# Tuning a helical minibinder against an Alicyclobacillus ECF sigma factor

The starting design was a 68-residue, three-helix minibinder lying against an ECF-subfamily RNA polymerase sigma-70 factor from Alicyclobacillus. Every structure and binding effect here was computed rather than measured.

Target: MTGEEVDAGQTAWLQRLIAEHQSRLIHLAASYLGSIQSAEDCVQEVFITAFHRLDPQQPPAAVRTWLTTCTVNRARSMLRARRVRRWVLMDGEGLSRHAPGRPDHYAALDESGVLAQVMQLPVKYREVLVMRYYHDMSVEETAAVLGVSSNTVKTRLRRAKERLRQALEQMDREG

Starting binder: MYEAEFGYLLYLIVQAIKSDFDENLDEFADEIAEMLYRAYVSEFGSPAETLEEFAERFKRILEKVRED

Predicted structure:
Amino acid sequence: MTGEEVDAGQTAWLQRLIAEHQSRLIHLAASYLGSIQSAEDCVQEVFITAFHRLDPQQPPAAVRTWLTTCTVNRARSMLRARRVRRWVLMDGEGLSRHAPGRPDHYAALDESGVLAQVMQLPVKYREVLVMRYYHDMSVEETAAVLGVSSNTVKTRLRRAKERLRQALEQMDREG
Amino acid sequence: MYEAEFGYLLYLIVQAIKSDFDENLDEFADEIAEMLYRAYVSEFGSPAETLEEFAERFKRILEKVRED
């Protein structure tokens, strides 16, 4: 078996995997990284890893969970590396716009700063909102991906909603 | 593209959470979805989703927010 023959079969499989999952994984990574470019870089590495490590015969649900978990782990690693780089550079106020998250105000709807409030949530709260409500993952699927109990996911969801409610009430008082 | 869609999806999640805490808003889910869709179109142009698909996505998010 030549590498080109194996590569052709694996390439077709990888292309199907990308076509099926890329968009949702990019959105997931962006919820961590705050930048589409960084999210694309993250997901590219995930698919490279999948090409070498993911068993093509795994059931679709296991593939989805694996890809989601790999994306979360990679995005978290990239966030940690970003924080270390920031400390090493010691650029003072130039600590990047990476932290508090991505403050893109795309619409008149966000003139009030609603999207900024979501991006300012601690990652542990933001990630459960995105997984649960954007990616339509069950509490159990979310727990499996994050390596926590279902009760922890439920608690984080409740706390995330409460933090957003408080932030929105505060903005109304200032308005 | 992705930035606009991602930002707007987070906004949908926030609006569903607001509707969960404000019982008056939950009675107007279709109207809320239409207002959000029109705001999106005004800012970014027509999305890939139709108004009907958008409204169904909003209602599914709202349902899950209430379950949690």

Binder helix 1 ran from the target's S23–I36 region, past V114 and V118, to K161–L168. The end of binder helix 3 met target R132, Y133 and D136. Below, replaced residues are always the binder's, and their contact partners are the target's.

## 1. E3→I and I17→V

E3 had rested against I36, and I17 against K161. The calculation disfavored the pair, and no reliable pose emerged. Shortening position 17 may have weakened packing, but neither replacement was tested alone.

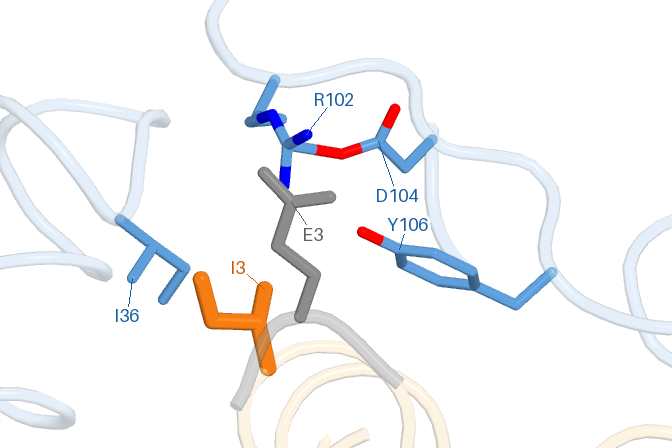
E3→I overlaid on the earlier pose near target I36 and Y106, with the old side chain gray, the new orange and target residues blue. Dashes in these pictures mark polar contacts in a single prediction; only those that persist from model to model count as bonds in the text.

## 2. F44→M and V65→Y

F44 had no steady partner, while V65 touched Y133 and made a backbone hydrogen bond to K161. Predicted binding was reduced, with the binder's placement uncertain. Tyrosine was perhaps too bulky for the valine's spot.

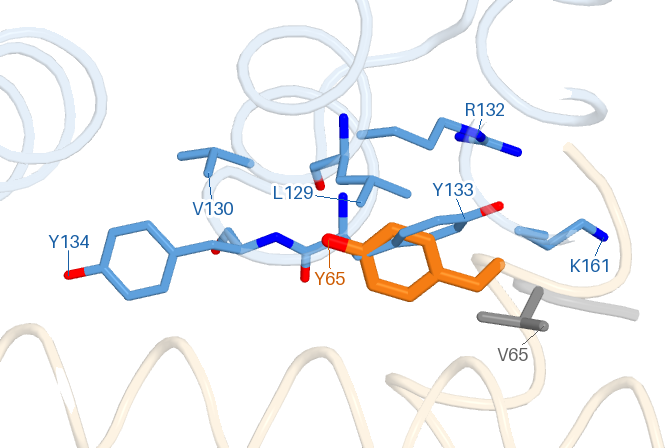
V65→Y overlaid on the earlier pose near target Y133 and K161.

## 3. I13→V and E43→Y

I13 had leaned on Y133, and E43 had no consistent contact. Predicted binding was essentially unchanged, so the starting design remained the current lead. V13 touched Y133 and Y134, and Y43 reached E111, but binder I61 lost Y133. Gains and losses may have canceled.

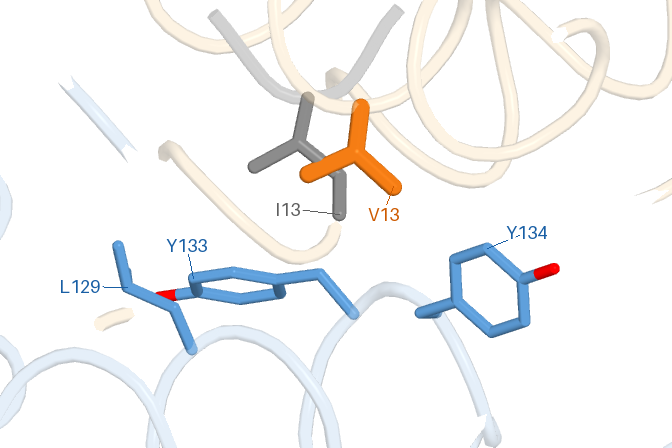
I13→V beside target L129, Y133 and Y134.

## 4. E5→H and D68→N

E5 had lain against H27. D68 formed a salt bridge with R132, hydrogen-bonded to Y133 and touched L157. The variant was inferior by the score and lacked a dependable pose. Neutral asparagine cannot keep that salt bridge, a plausible cost.

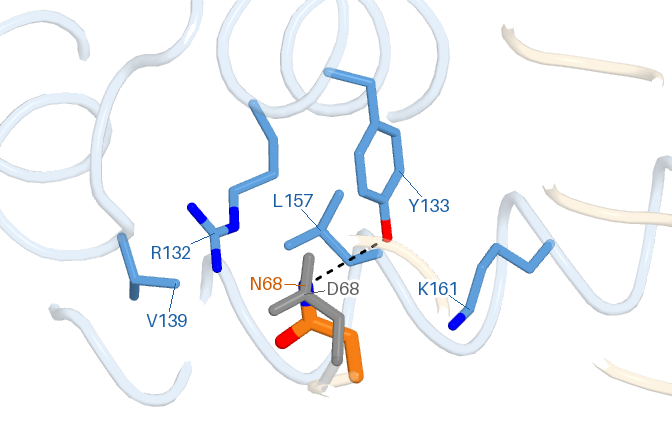
D68→N near target R132, Y133 and L157.

## 5. E3→L and F21→W

E3 had contacted I36, and F21 both K161 and R165. Predicted binding stayed about level, and neither replacement was kept. L3 added H105 and Y106, whereas W21 retained only R165, suggesting an even trade.

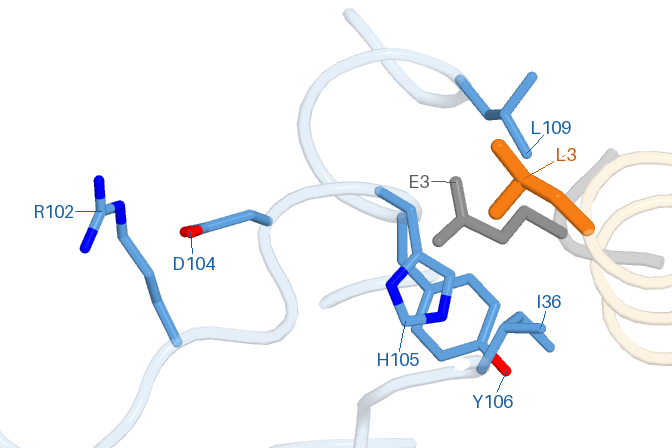
E3→L beside target I36, H105 and Y106.

## 6. Y2→H and V65→K

Y2 had covered S23, I26 and I36, while V65 sat against Y133. This combination was disfavored by the calculation, which could not place it convincingly. Histidine offers less nonpolar surface, and lysine may have been repelled by target R132 and K161.

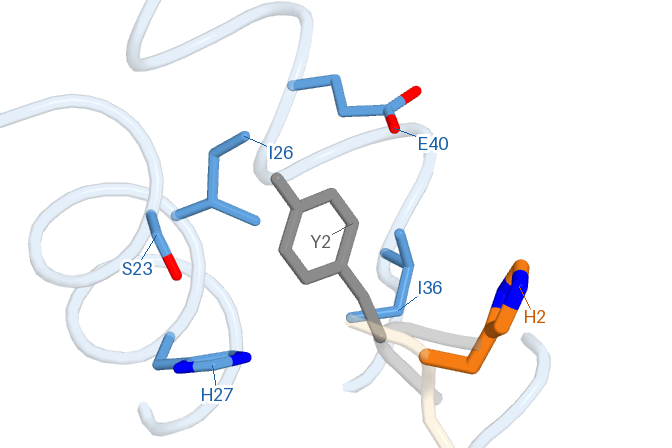
Y2→H near target S23, I26 and I36.

## 7. L36→R and K64→P

Binder L36 had no steady target contact. K64 touched Y133 and paired with D136, though close to the like-charged R132. Predicted binding fell, and no trustworthy pose remained. Proline removes the charge and could distort helix 3, while arginine might disturb the binder's own packing.

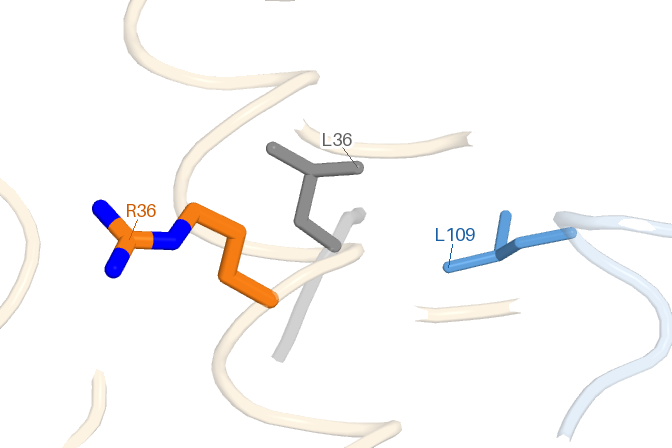
L36→R overlaid on the earlier pose near target L109.

## 8. L9→M and F44→Y

L9 had touched Y134, while F44, on helix 2, lacked a regular partner. Predicted binding improved greatly, making this the current lead.

M9 reached V130 as well as Y134, and Y44 settled against L109 and L115. Binder L10 also gained Y106, and binder L12 gained Y134. Flexible methionine and the newly engaged ring probably covered more hydrophobic surface, though their shares could not be separated.

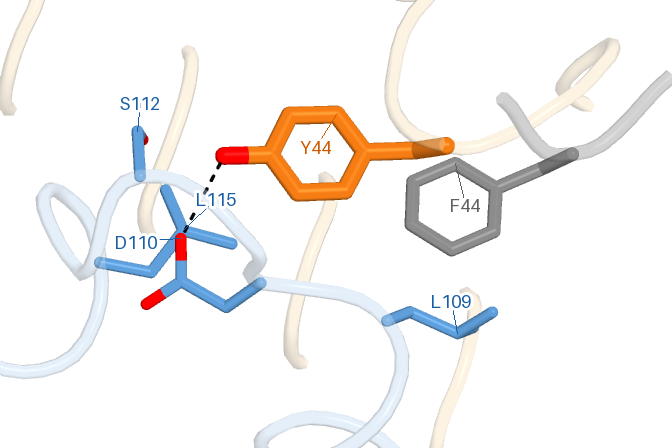
F44→Y near target L109, D110 and L115, with the old binder overlaid on the new pose.

## 9. Y11→V and Y44→W

Both tyrosines had touched L115, and Y44 also met L109. The result was far inferior by the score. V11 kept L115, but W44 held only L109, and the previous round's new contacts from binder L10 and L12 disappeared. The altered ring sizes and shapes may have unsettled helix 1.

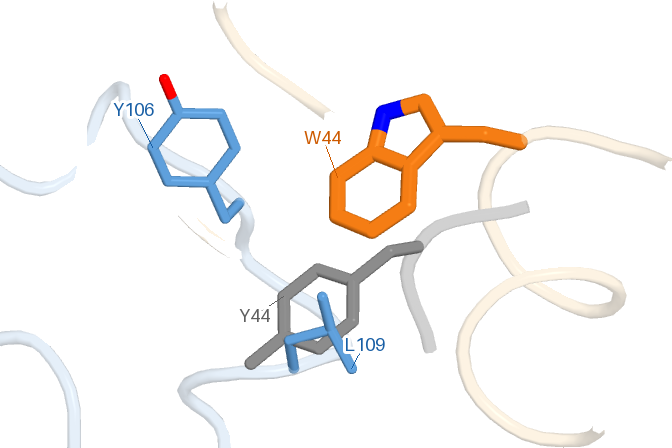
Y44→W near target Y106 and L109, with the old binder overlaid on the new pose.

## 10. E3→K and I13→E

In the current lead, E3 touched I36 and H105, and I13 nestled against L129 and V130. The calculation strongly disfavored the pair and found no credible pose. Burying a carboxylate against those hydrophobic residues was the likeliest problem.

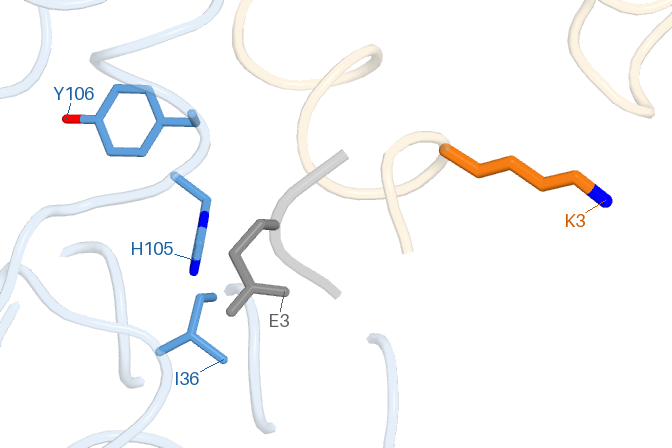
E3→K overlaid on the earlier pose near target I36, H105 and Y106.

## 11. I13→Y and R57→L

I13 had sat against L129 and V130, and R57 hydrogen-bonded to Y134. Predicted binding was sharply reduced, leaving the pose unresolved. Position 13 had tolerated valine earlier, so tyrosine may simply have been too large, although leucine also gave up a hydrogen-bonding side chain.

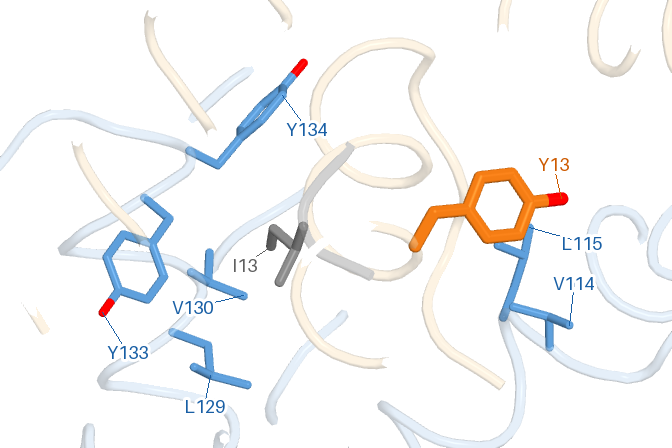
I13→Y overlaid on the earlier pose near target L129, V130 and Y134.

## 12. R57→Y and I61→L

R57 had bonded to Y134, and I61 rested on Y133. By the score this variant was much inferior, again without a reliable pose. Helix 3 may need a close fit against these tyrosines, but no new contacts were available to explain the loss.

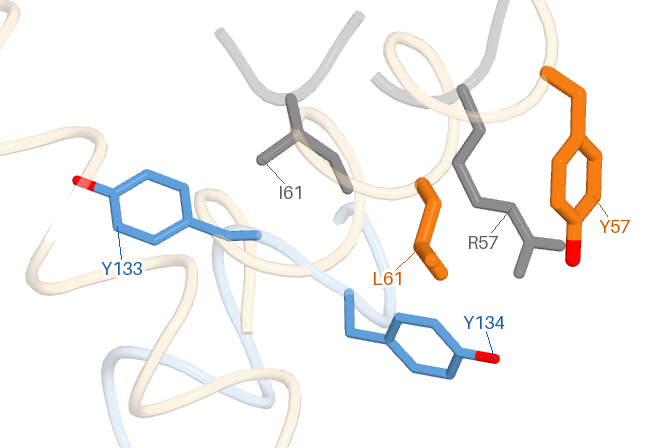
R57→Y and I61→L overlaid on the earlier pose near target Y133 and Y134.

## 13. E3→R and K18→R

E3 had touched I36 and H105, and K18 lay along L168. The calculation favored this pair, which became the current lead.

Both arginines kept those contacts, and R18 added a salt bridge to D172. Binder I17 and D20 also engaged R165, while binder R57 lost its bond to Y134. Arginine's longer reach at position 18 plausibly helped, though it was not isolated.

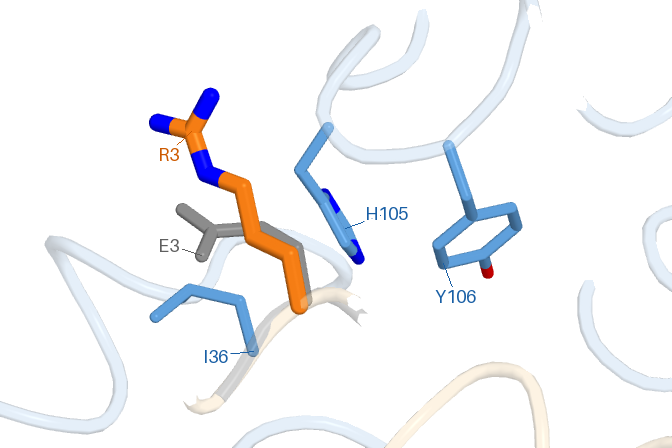
E3→R beside target I36, H105 and Y106.

## 14. G7→F and F28→D

G7 had only grazed L115, and F28, in a loop, had no stable partner. Predicted binding improved, and both replacements entered the current lead.

F7 packed against L109, D110 and L115, while D28 stayed clear of the target. Binder R3 lost I36, and binder I17 lost R165. The ring probably filled space that glycine had left empty, although an indirect effect of D28 remained possible.

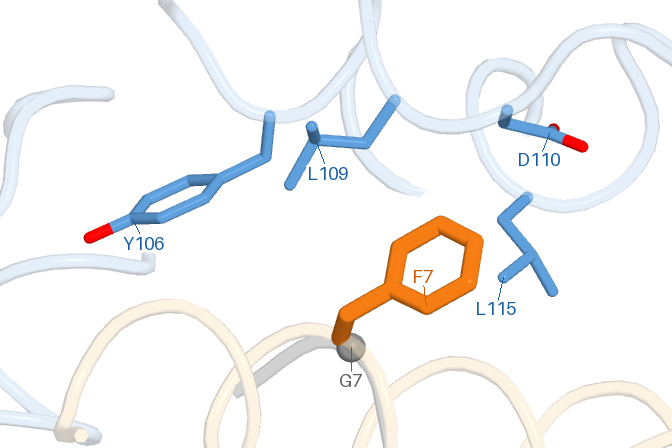
G7→F beside target L109, D110 and L115.

## 15. Y11→F and K64→H

Y11 had contacted L115, while K64 lay against R132 and Y133 and formed a salt bridge with D136. Predicted binding was reduced. F11 had no steady contact, and H64 kept Y133 but made only a hydrogen bond to D136. Losing both the L115 contact and the charge pair may explain the decline.

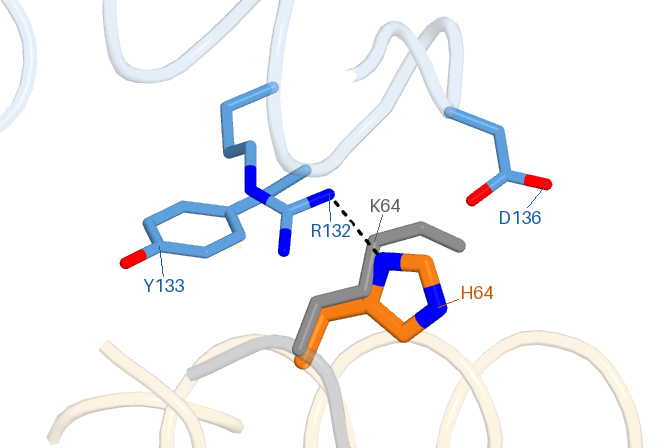
K64→H beside target R132, Y133 and D136.

## 16. L10→M and R18→Q

L10 had fitted against L115, V118 and M119, while R18 touched L168 and paired with D172. The pair was heavily disfavored by the calculation. M10 exchanged M119 for S31, and Q18 merely brushed L168, without the salt bridge. Binder F6 also lost H27, Y106 and M119, suggesting that helix 1 had loosened.

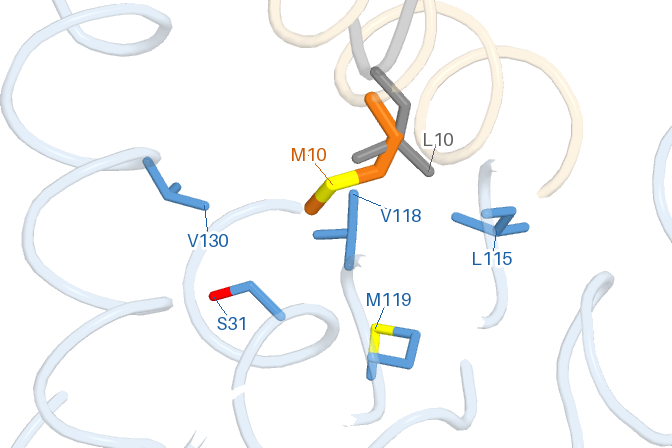
L10→M near target S31, L115, V118 and M119.

## What the predictions favor for this target

The best design came from round 14 and carried E3→R, G7→F, L9→M, K18→R, F28→D and F44→Y. It was far superior to the start by the score, with a confidently modelled interface.

Final binder: MYRAEFFYMLYLIVQAIRSDFDENLDEDADEIAEMLYRAYVSEYGSPAETLEEFAERFKRILEKVRED

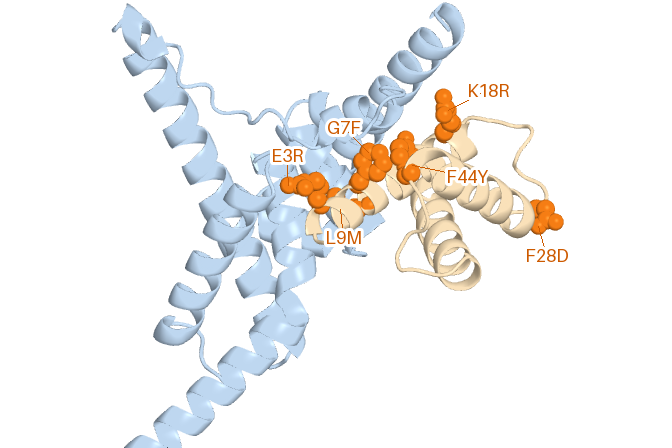
The final complex, with the target pale blue, the binder pale orange and side chains differing from the start as orange spheres.

The predictions favored a continuous hydrophobic face on binder helix 1. Aromatics at 2 and 6 covered the target's S23–I36 region, and another at 7 met L109 and L115. Methionine at 9, leucine at 10 and compact aliphatics at 13, 14 and 17 lay along target V114–M119, L129, V130, Y134 and L164–L168. Binder tyrosines 11 and 44 flanked this face, touching L115 and hydrogen-bonding to D110, respectively.

Around the edges, the calculations favored complementary charges: binder R18 with target D172, K64 with D136, and D68 with R132. Binder I61 and V65 supplied compact packing against target Y133.

Since replacements came in pairs, the cautions are inferences. The predictions argued against charge or bulk at binder positions 13 and 65, proline in helix 3, tryptophan at 44, and removing the charges from those three salt bridges.